Designing a nanobody against a bacterial methyltransferase

An exposed helix poses a chemical problem: a binder must cover its nonpolar side chains while accommodating the charges around them. On the target here, a bacterial methylated-DNA--protein-cysteine methyltransferase, valines and a leucine lay among arginines, with aspartates in neighboring loops. All structures and outcomes below were computed, not measured.

Target sequence: MAKRGEPNFRTRAVALVREIPVGRVMGYGQVSSALGVPGAARQVGYAMAALPPDTDVPWQRVIHSDGTLATKGDPVRVVVQRGLLQREGVEFFGDRIDMARFGWVPPPPER

Starting nanobody: DVQLVESGGGLVQPGGSLRLSCAASESIFSKSYMAWYRQGPGEQRELVAVIMYNGEAFYADSVKGRFTISRDNAKNMVYLLMSNLRPEDTAVYYCNRWGKDPWGQGTQVTVSS

In silico complex, binder last:
């Protein structure tokens, strides 16, 4: 019935997010799809929001699929996320990141 | 008891410097970022600077290169060193952790010749 040893969704989301290279980003829906759970973008968002403030997980690299940052609820996280991404060399045009240029697609599993 | 106490404001000439201090309760301070906000006359309160628990700092564009936020975790203190002050920096300065109540009384900074 239960699969022993399989990491839960949050643990798997964090593991994938750690793989996003410096200076690259993924959409929330892109993360959930890569985990085999398409349509779980909100759950990815909750997993990033649940991280401790001093986490070494690169949560800043997960954004909306349209290239914008989440601006609701916490202006501090927005300033921090923008600052972290800019330090990594990510460019903003207004409030939007060019996902064609800065988006990252995980490699397929080894054959 | 009051959990956020700002101090160190005053009257200063353009180009001058001030160091603001914020005493915060331990429960707020522990494992949390702290931030400075300011509110100028007739303006909305705006974020100025953020410091993470590990010491990483981030700034609004208007103050980058002139202001330095720091913290002393052992003393539950946050500081804002303001250099090269301009008249537009005139405001009441507040520290806070989430931009929510409760707020301290703030400390007035006035930059005028």
């Amino acid at each position: 019935m239960a699969k022993r040893g399989e990491p839960n969704f949050r643990t798997r989301a964090v593991a994938l997010v750690r793989e996003i290279p410096v200076g690259r980003v993924m959409g929330y829906g892109q993360v959930s799809s890569a985990l085999g759970v398409p349509g779980a973008a909100r759950q990815v968002g909750y997993a990033m929001a649940a991280l401790p403030p001093d986490t070494d997980v690169p949560w800043q690299r997960v954004i909306h699929s349209d290239g914008t940052l989440a601006t609701k609820g916490d202006p501090v996280r927005v300033v921090v996320q923008r600052g972290l991404l800019q330090r990594e060399g990510v460019e903003f045009f207004g409030d939007r990141i060019d996902m064609a240029r800065f988006g990252w697609v995980p490699p397929p599993p080894e054959r | 008891d009051v959990q956020l106490v700002e101090s160190g404001g005053g009257l200063v000439q353009p180009g001058g410097s001030l160091r603001l201090s914020c005493a915060a309760s331990e429960s707020i301070f522990s494992k949390s970022y702290m931030a400075w906000y300011r509110q100028g006359p007739g303006e909305q309160r705006e974020l100025v600077a953020v410091i993470m628990y590990n010491g990483e700092a981030f700034y609004a564009d208007s103050v980058k290169g002139r202001f330095t936020i720091s913290r002393d975790n052992a003393k539950n203190m946050v500081y804002l060193l303001m250099s090269n002050l301009r008249p537009e920096d005139t405001a009441v300065y507040y520290c806070n952790r989430w931009g929510k109540d409760p707020w301290g009384q703030g400390t007035q900074v006035t930059v005028s010749s």

Numbering runs sequentially along each chain, without an antibody scheme. Initially, the binder's Tyr33, Leu47 and Val50 met target Val76, Met52 met target Pro53, and Glu56, Ala57 and Phe58 engaged target Arg87. Each round made replacements in the incumbent, the best binder so far, and only improvements were carried forward.

The first round combined Ser32Gly and Phe58Tyr. Ser32, in CDR1, had grazed target Pro53, while Phe58, in CDR2, had rested on the target helix at Val80, Gly83, Leu84 and Arg87. This variant's predicted binding was weaker than the incumbent's. No reliable pose emerged, so either the glycine's flexibility or the tyrosine's hydroxyl could have been responsible.

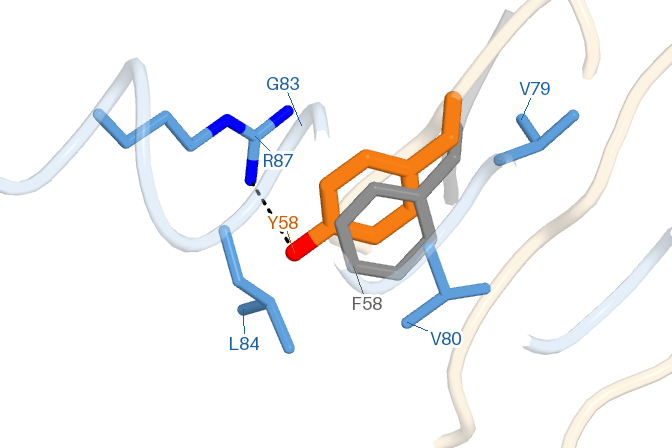
Phe58Tyr beside target Val80, Gly83, Leu84 and Arg87, with the old side chain gray, the new one orange and target residues blue. Each close-up shows one of several predicted models, with close polar atoms joined by dashes; the text goes by what most predictions agree on, which may be fewer bonds.

Phe58Ile was next tried alone, removing the ring from that same helical surface. It lowered predicted affinity, and the binder could not be placed with confidence. Isoleucine is also hydrophobic, so shape probably mattered: glycine leaves an opening on a helix that a flat ring can cover better than a short, branched chain.

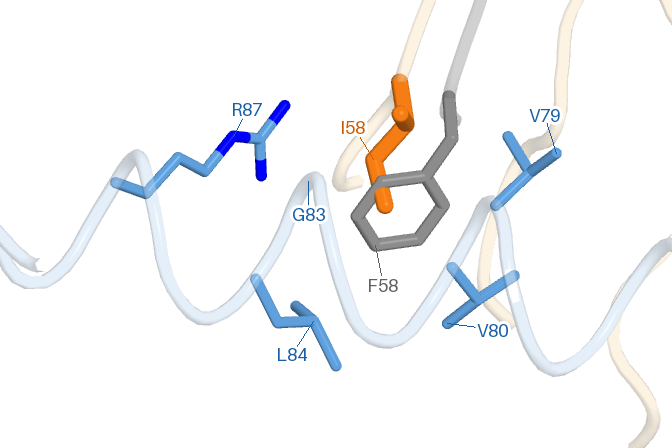
Phe58Ile with target Val80, Gly83, Leu84 and Arg87.

Round three made Trp98Gln and Gly99Asn in CDR3, where neither old residue had held a steady target contact. Predicted association was favored over the incumbent's, and both were kept. Gln98 still lacked a steady partner, Asn99 brushed target Pro75, and binder Asp61 gained a salt bridge to target Arg82. These peripheral contacts did not clearly explain the gain.

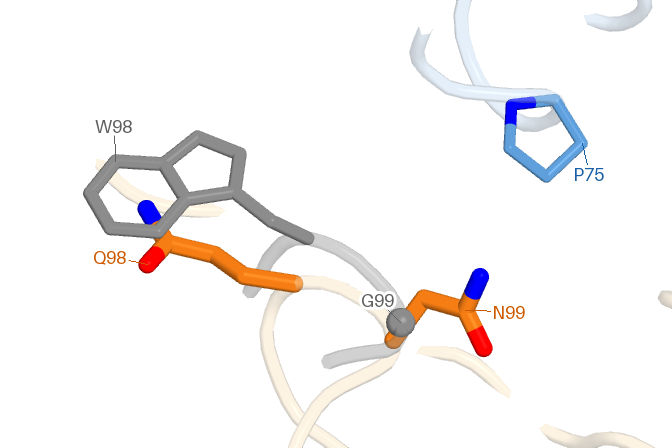
Trp98Gln and Gly99Asn near target Pro75.

Tyr33Trp replaced a CDR1 residue that had hydrogen-bonded to target Asp74 and leaned on Val76. It was predicted to favor complex formation and entered the incumbent. The indole hydrogen-bonded to the backbone of target Pro53 and lay against Pro53, Trp59, Val76, Arg77 and Val80. Binder Tyr37 and Met52 gained contacts with the target's valines, although the Asp61 salt bridge disappeared. The larger ring probably filled the space between loop and helix while satisfying its own NH group.

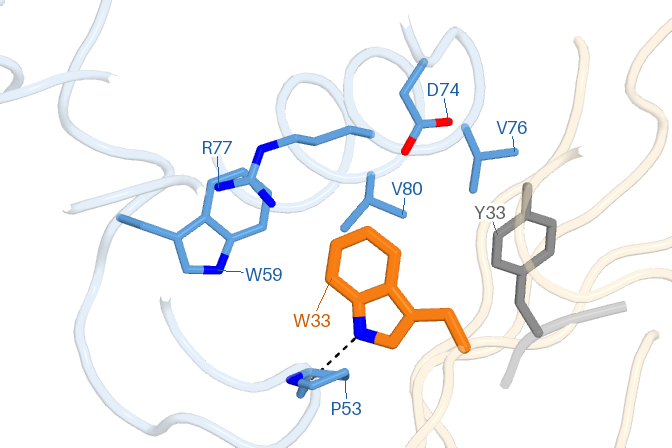
Tyr33Trp among target Pro53, Trp59, Asp74, Val76, Arg77 and Val80.

Phe58Gln put an amide where the ring had covered target Val80, Gly83, Leu84 and Arg87. Modelled binding was far weaker than the incumbent's, with no dependable pose. A flexible polar chain presumably offered neither the breadth nor the hydrophobicity that this patch suited.

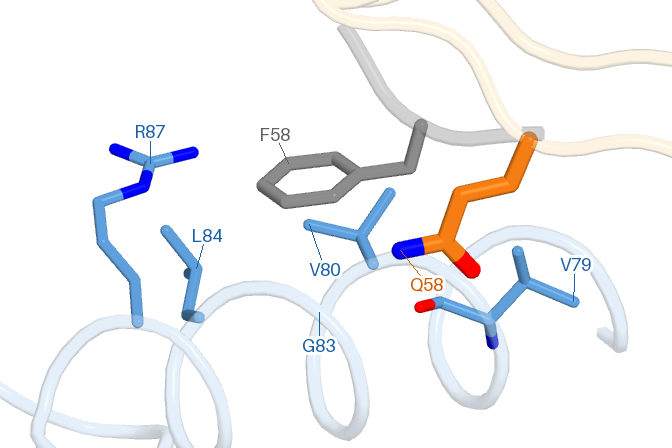
Phe58Gln with target Val80, Gly83, Leu84 and Arg87.

Met52Arg changed a CDR2 residue that by then lay against target Val80 and Leu84. Predicted affinity stayed about the same, so methionine remained. The arginine only skimmed those residues and target Pro53, Thr55 and Trp59, while binder Tyr53 gained contact with target Pro53 and Asp54. Looser packing in one place may have been offset in another.

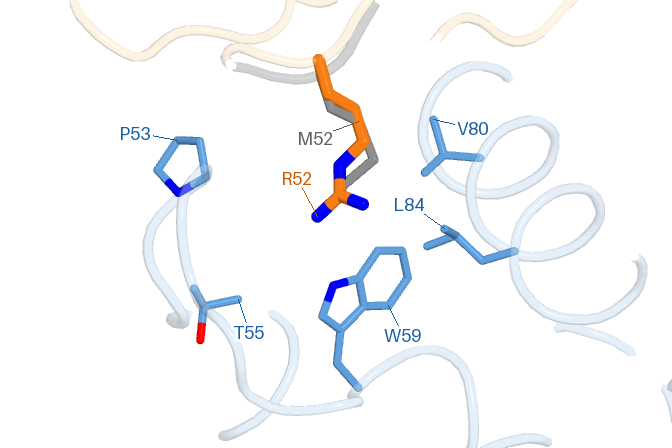
Met52Arg near target Pro53, Thr55, Trp59, Val80 and Leu84.

Round seven combined Val50Tyr, Phe58Val and Tyr59Thr in CDR2. Val50 had met target Val76 and Val80, Phe58 had covered its helical patch, and Tyr59 had grazed target Val79. Predicted association was strongly disfavored, and no trustworthy pose was found. Crowding at position 50 and lost coverage at 58 were both plausible causes.

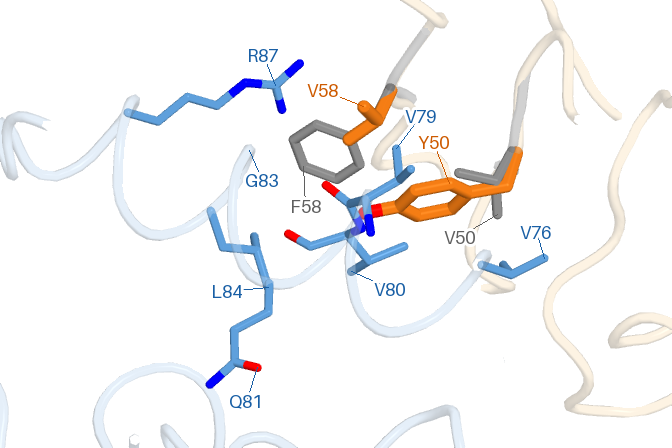
Val50Tyr and Phe58Val laid onto the earlier design's pose, near target Val76, Val80, Gly83 and Arg87.

Ser32Met, Phe58Tyr and Tyr59Lys came next, altering the ring on the helix and the light contacts with target Pro53 and Val79. Together they were predicted to disfavor complex formation. Met32 found no steady partner, and Lys59 still grazed Val79. Tyr58 hydrogen-bonded to target Arg87 but no longer covered Leu84, and binder Ala57 lost its backbone bond to Arg87. The new hydrogen bond may have been poor compensation for lost packing.

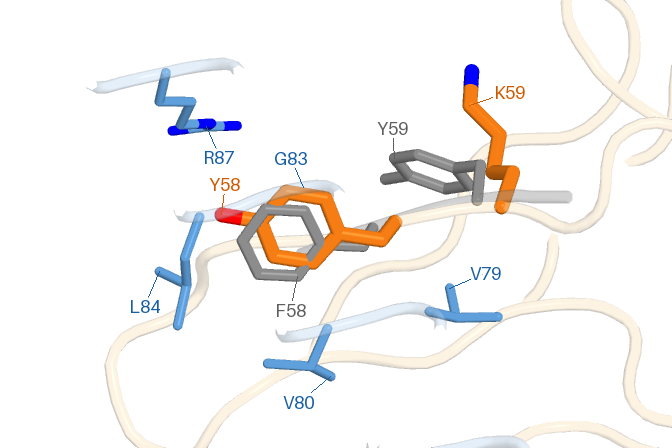
Phe58Tyr and Tyr59Lys with target Val79, Val80, Gly83, Leu84 and Arg87.

Round nine made Lys31Arg, Ser32Asn and Asn99Ser. In CDR1, Lys31 had rested against target Asp54 and Ser32 had brushed Pro53; Asn99 by then had no steady contact. This variant's computed binding was stronger, and it became the incumbent. Arg31 added a salt bridge to Asp54, which binder Tyr53 also contacted, while Asn32 and Ser99 lightly touched target Pro53 and Asp74, respectively. Guanidinium pairs well with carboxylate, a plausible contribution, though it was never isolated.

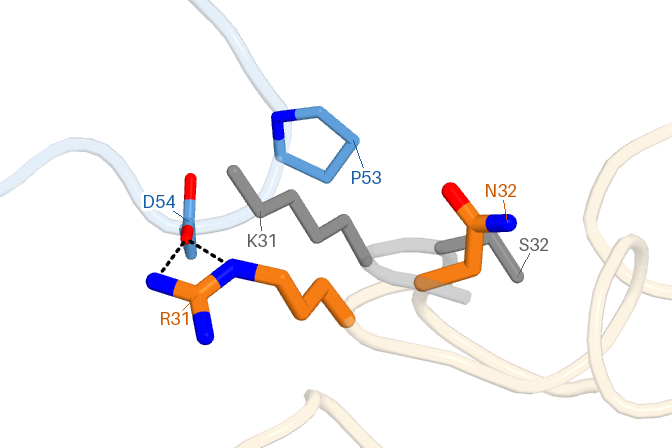
Lys31Arg and Ser32Asn beside target Pro53 and Asp54.

Glu56Arg and Tyr59Leu replaced CDR2's salt bridge to target Arg87 and its glancing contact with Val79. They left predicted affinity about unchanged and were not kept. Arg56 brought a like charge near Arg87, Leu59 had no steady contact, and the Ala57 backbone bond vanished. The salt bridge had apparently been worth little, perhaps because water competed for both charges.

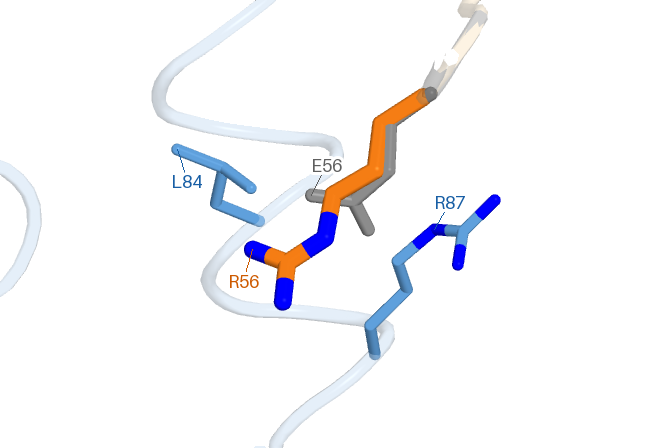
Glu56Arg near target Leu84 and Arg87.

Round eleven combined Tyr53Glu, Phe58His and Ser99Lys. Binder Tyr53 had lain against target Pro53 and Asp54, hydrogen-bonding to the latter's backbone; Phe58 had covered the helix, and Ser99 had skimmed target Asp74. Modelled association was heavily disfavored. Glu53 retained only contact with the like-charged Asp54, His58 and Ala57 lost hold of target Arg87, and Lys99 grazed target Pro75. Charge repulsion and a smaller, more polar ring could both have contributed.

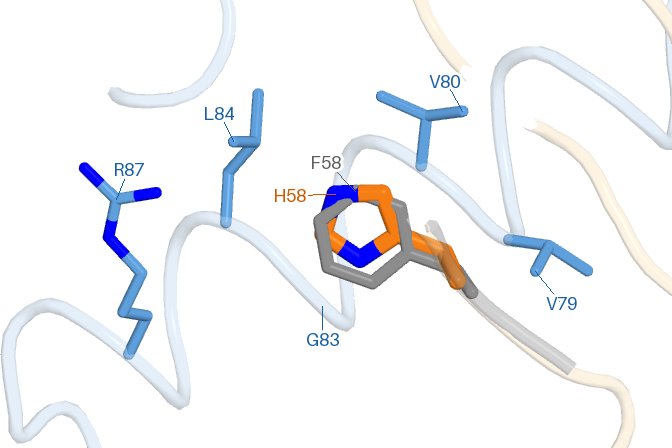
Phe58His with target Val80, Gly83, Leu84 and Arg87.

Glu56Asp and Phe58Gly shortened the acid paired with target Arg87 and removed the ring beside it. The pair was predicted to disfavor complex formation strongly. Asp56 preserved the salt bridge, but Gly58 merely brushed target Val79. Uncovering the helix was the likelier cause.

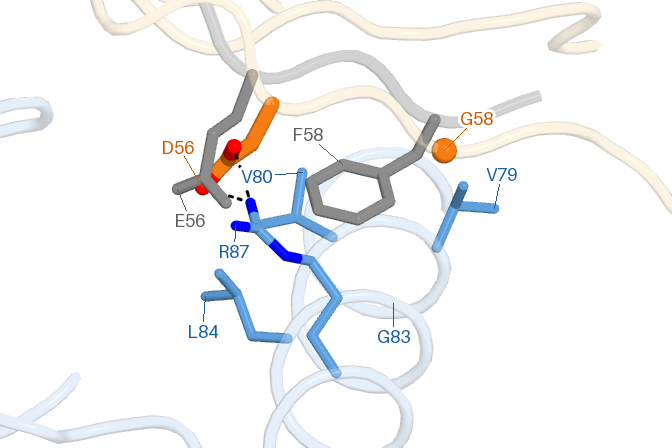
Glu56Asp and Phe58Gly with target Val80, Gly83, Leu84 and Arg87.

Ala57Asn changed the CDR2 residue whose backbone had hydrogen-bonded to target Arg87. Predicted binding was on par with the incumbent's, and alanine stayed. Asn57 made the same bond, as one might expect of an interaction that did not use the side chain.

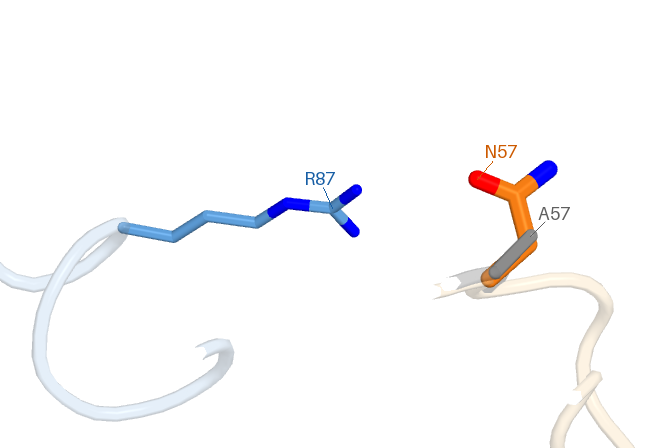
Ala57Asn beside target Arg87.

Round fourteen made Asn32Leu, Glu56Ile and Gln98Glu. Asn32 had grazed target Pro53, Glu56 had paired with Arg87, and Gln98 had come to rest against Asp74 and Val76. The combination raised predicted affinity and was adopted. Leu32 still only grazed Pro53, Glu98 kept contact with Val76, and Ile56 lay along Arg87, although the Ala57 backbone bond was lost. Nonpolar contact with the arginine may have served better than charge pairing, but no replacement could be credited individually.

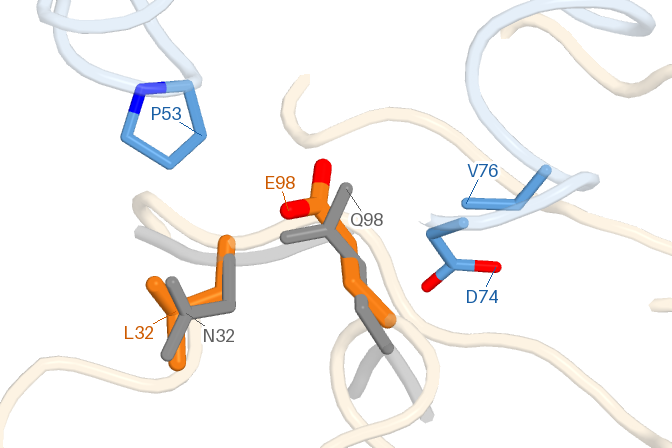
Asn32Leu and Gln98Glu near target Pro53, Asp74 and Val76.

Trp33Met removed the indole that had hydrogen-bonded to the target's Pro53 backbone and contacted Pro53, Trp59, Arg77 and Val80. Computed association was greatly disfavored relative to the incumbent's. Met33 reached only target Val76 and Val80. Its slender chain, lacking a hydrogen-bond donor, apparently could not bridge loop and helix.

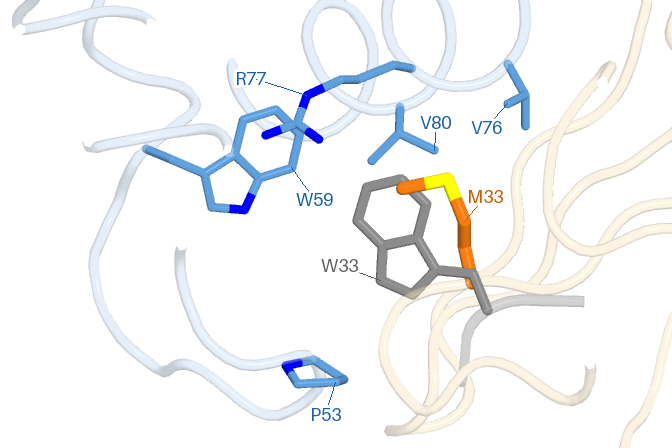
Trp33Met among target Pro53, Trp59, Val76, Arg77 and Val80.

Leu32Ile, Val50Glu and Glu98Asp followed. Leu32 had brushed target Pro53, Val50 had sat against Val76 and Val80, and Glu98 had touched Val76. The set was predicted to disfavor complex formation severely, and the pose became uncertain. Burying a carboxylate against valines was the chief suspect, since the other replacements were conservative.

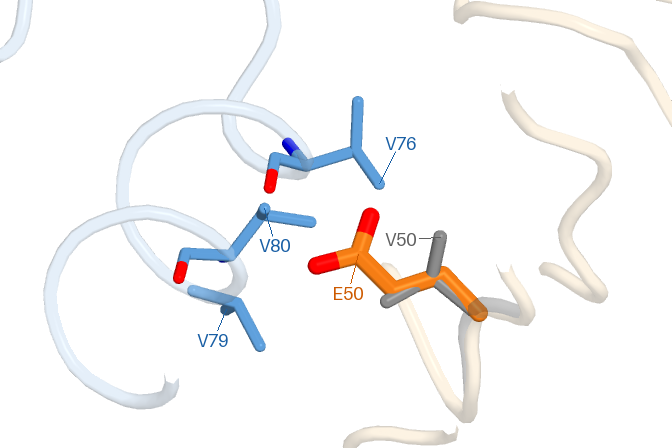
Val50Glu laid onto the earlier design's pose, beside target Val76, Val79 and Val80.

Round seventeen combined Trp33Met, Ile56Glu and Glu98Arg, at residues that had bridged loop and helix, lain along target Arg87 and touched Val76, respectively. Predicted binding was much weaker than the incumbent's. Met33 only skimmed Val76, Arg98 only skimmed target Asp74, and binder Arg31 lost its packing against target Asp54. Glu56 and Ala57 regained their bonds to Arg87, but these evidently could not offset the losses, probably chiefly that of the indole.

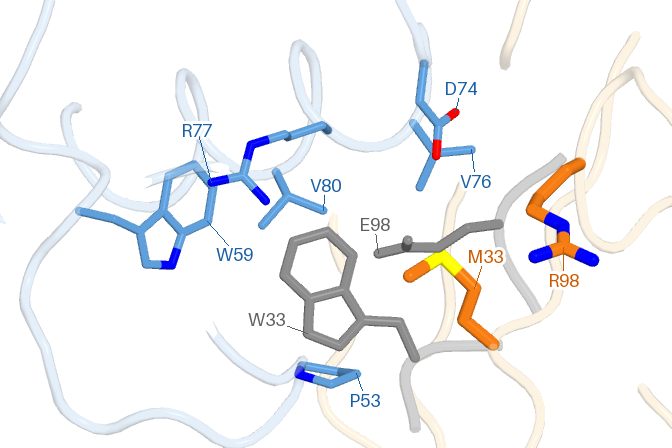
Trp33Met and Glu98Arg near target Pro53, Trp59, Asp74, Val76 and Val80.

Val50Ala, Met52Gln and Ile56Leu altered the CDR2 residues that had met target Val76 and Val80, Val80 and Leu84, and Arg87, respectively. They lowered modelled affinity sharply. Leu56 still lay against Arg87, but Ala50 scarcely reached the valines and Gln52 lost steady contact. Binder Trp33 also lost its hydrogen bond, and Phe58 its contact with Arg87. Thinning the nonpolar center probably loosened its surroundings.

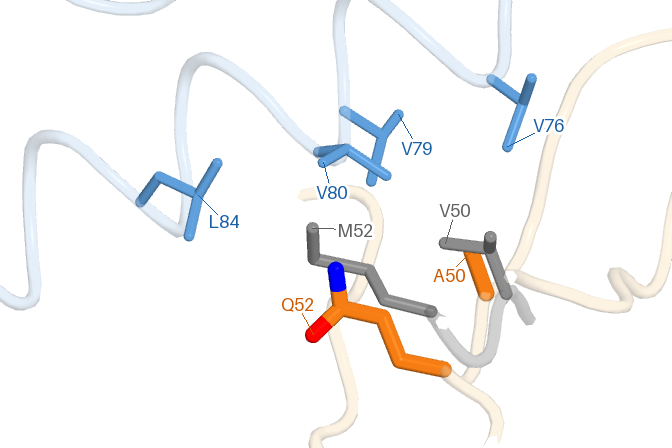
Val50Ala and Met52Gln with target Val76, Val80 and Leu84.

The best design was therefore that of round fourteen, carrying Lys31Arg, Ser32Leu, Tyr33Trp, Glu56Ile, Trp98Glu and Gly99Ser. Its interface was modelled with confidence, and its predicted binding far surpassed the starting nanobody's.

Final nanobody: DVQLVESGGGLVQPGGSLRLSCAASESIFSRLWMAWYRQGPGEQRELVAVIMYNGIAFYADSVKGRFTISRDNAKNMVYLLMSNLRPEDTAVYYCNRESKDPWGQGTQVTVSS

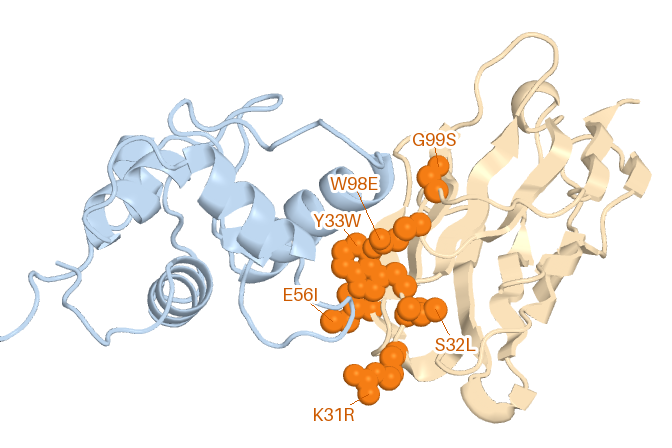
The whole final complex, with the target pale blue, the binder pale orange and side chains differing from the start as orange spheres.

For this target, the predictions favored two aromatic anchors: binder Trp33, bridging the target's Pro53 loop and helix, and Phe58, covering target Val80, Gly83, Leu84 and Arg87. Between them, binder Leu47, Val50 and Met52 supplied nonpolar contact with the target's valines and Leu84, although arginine was tolerated at 52. At the edges, the favored design had Arg31 and Tyr53 against target Asp54, Tyr37 and Ser99 hydrogen-bonding to target Asp74, and Ile56 along Arg87, though these contributions were not isolated.

The predictions argued against methionine at binder position 33 and every alternative tried at 58. More tentatively, since other replacements came along, they disfavored a smaller, bulkier or charged residue at 50. Above all, they favored well-fitted coverage of the helix, and salt bridges to Arg87 did not rescue designs that gave it up.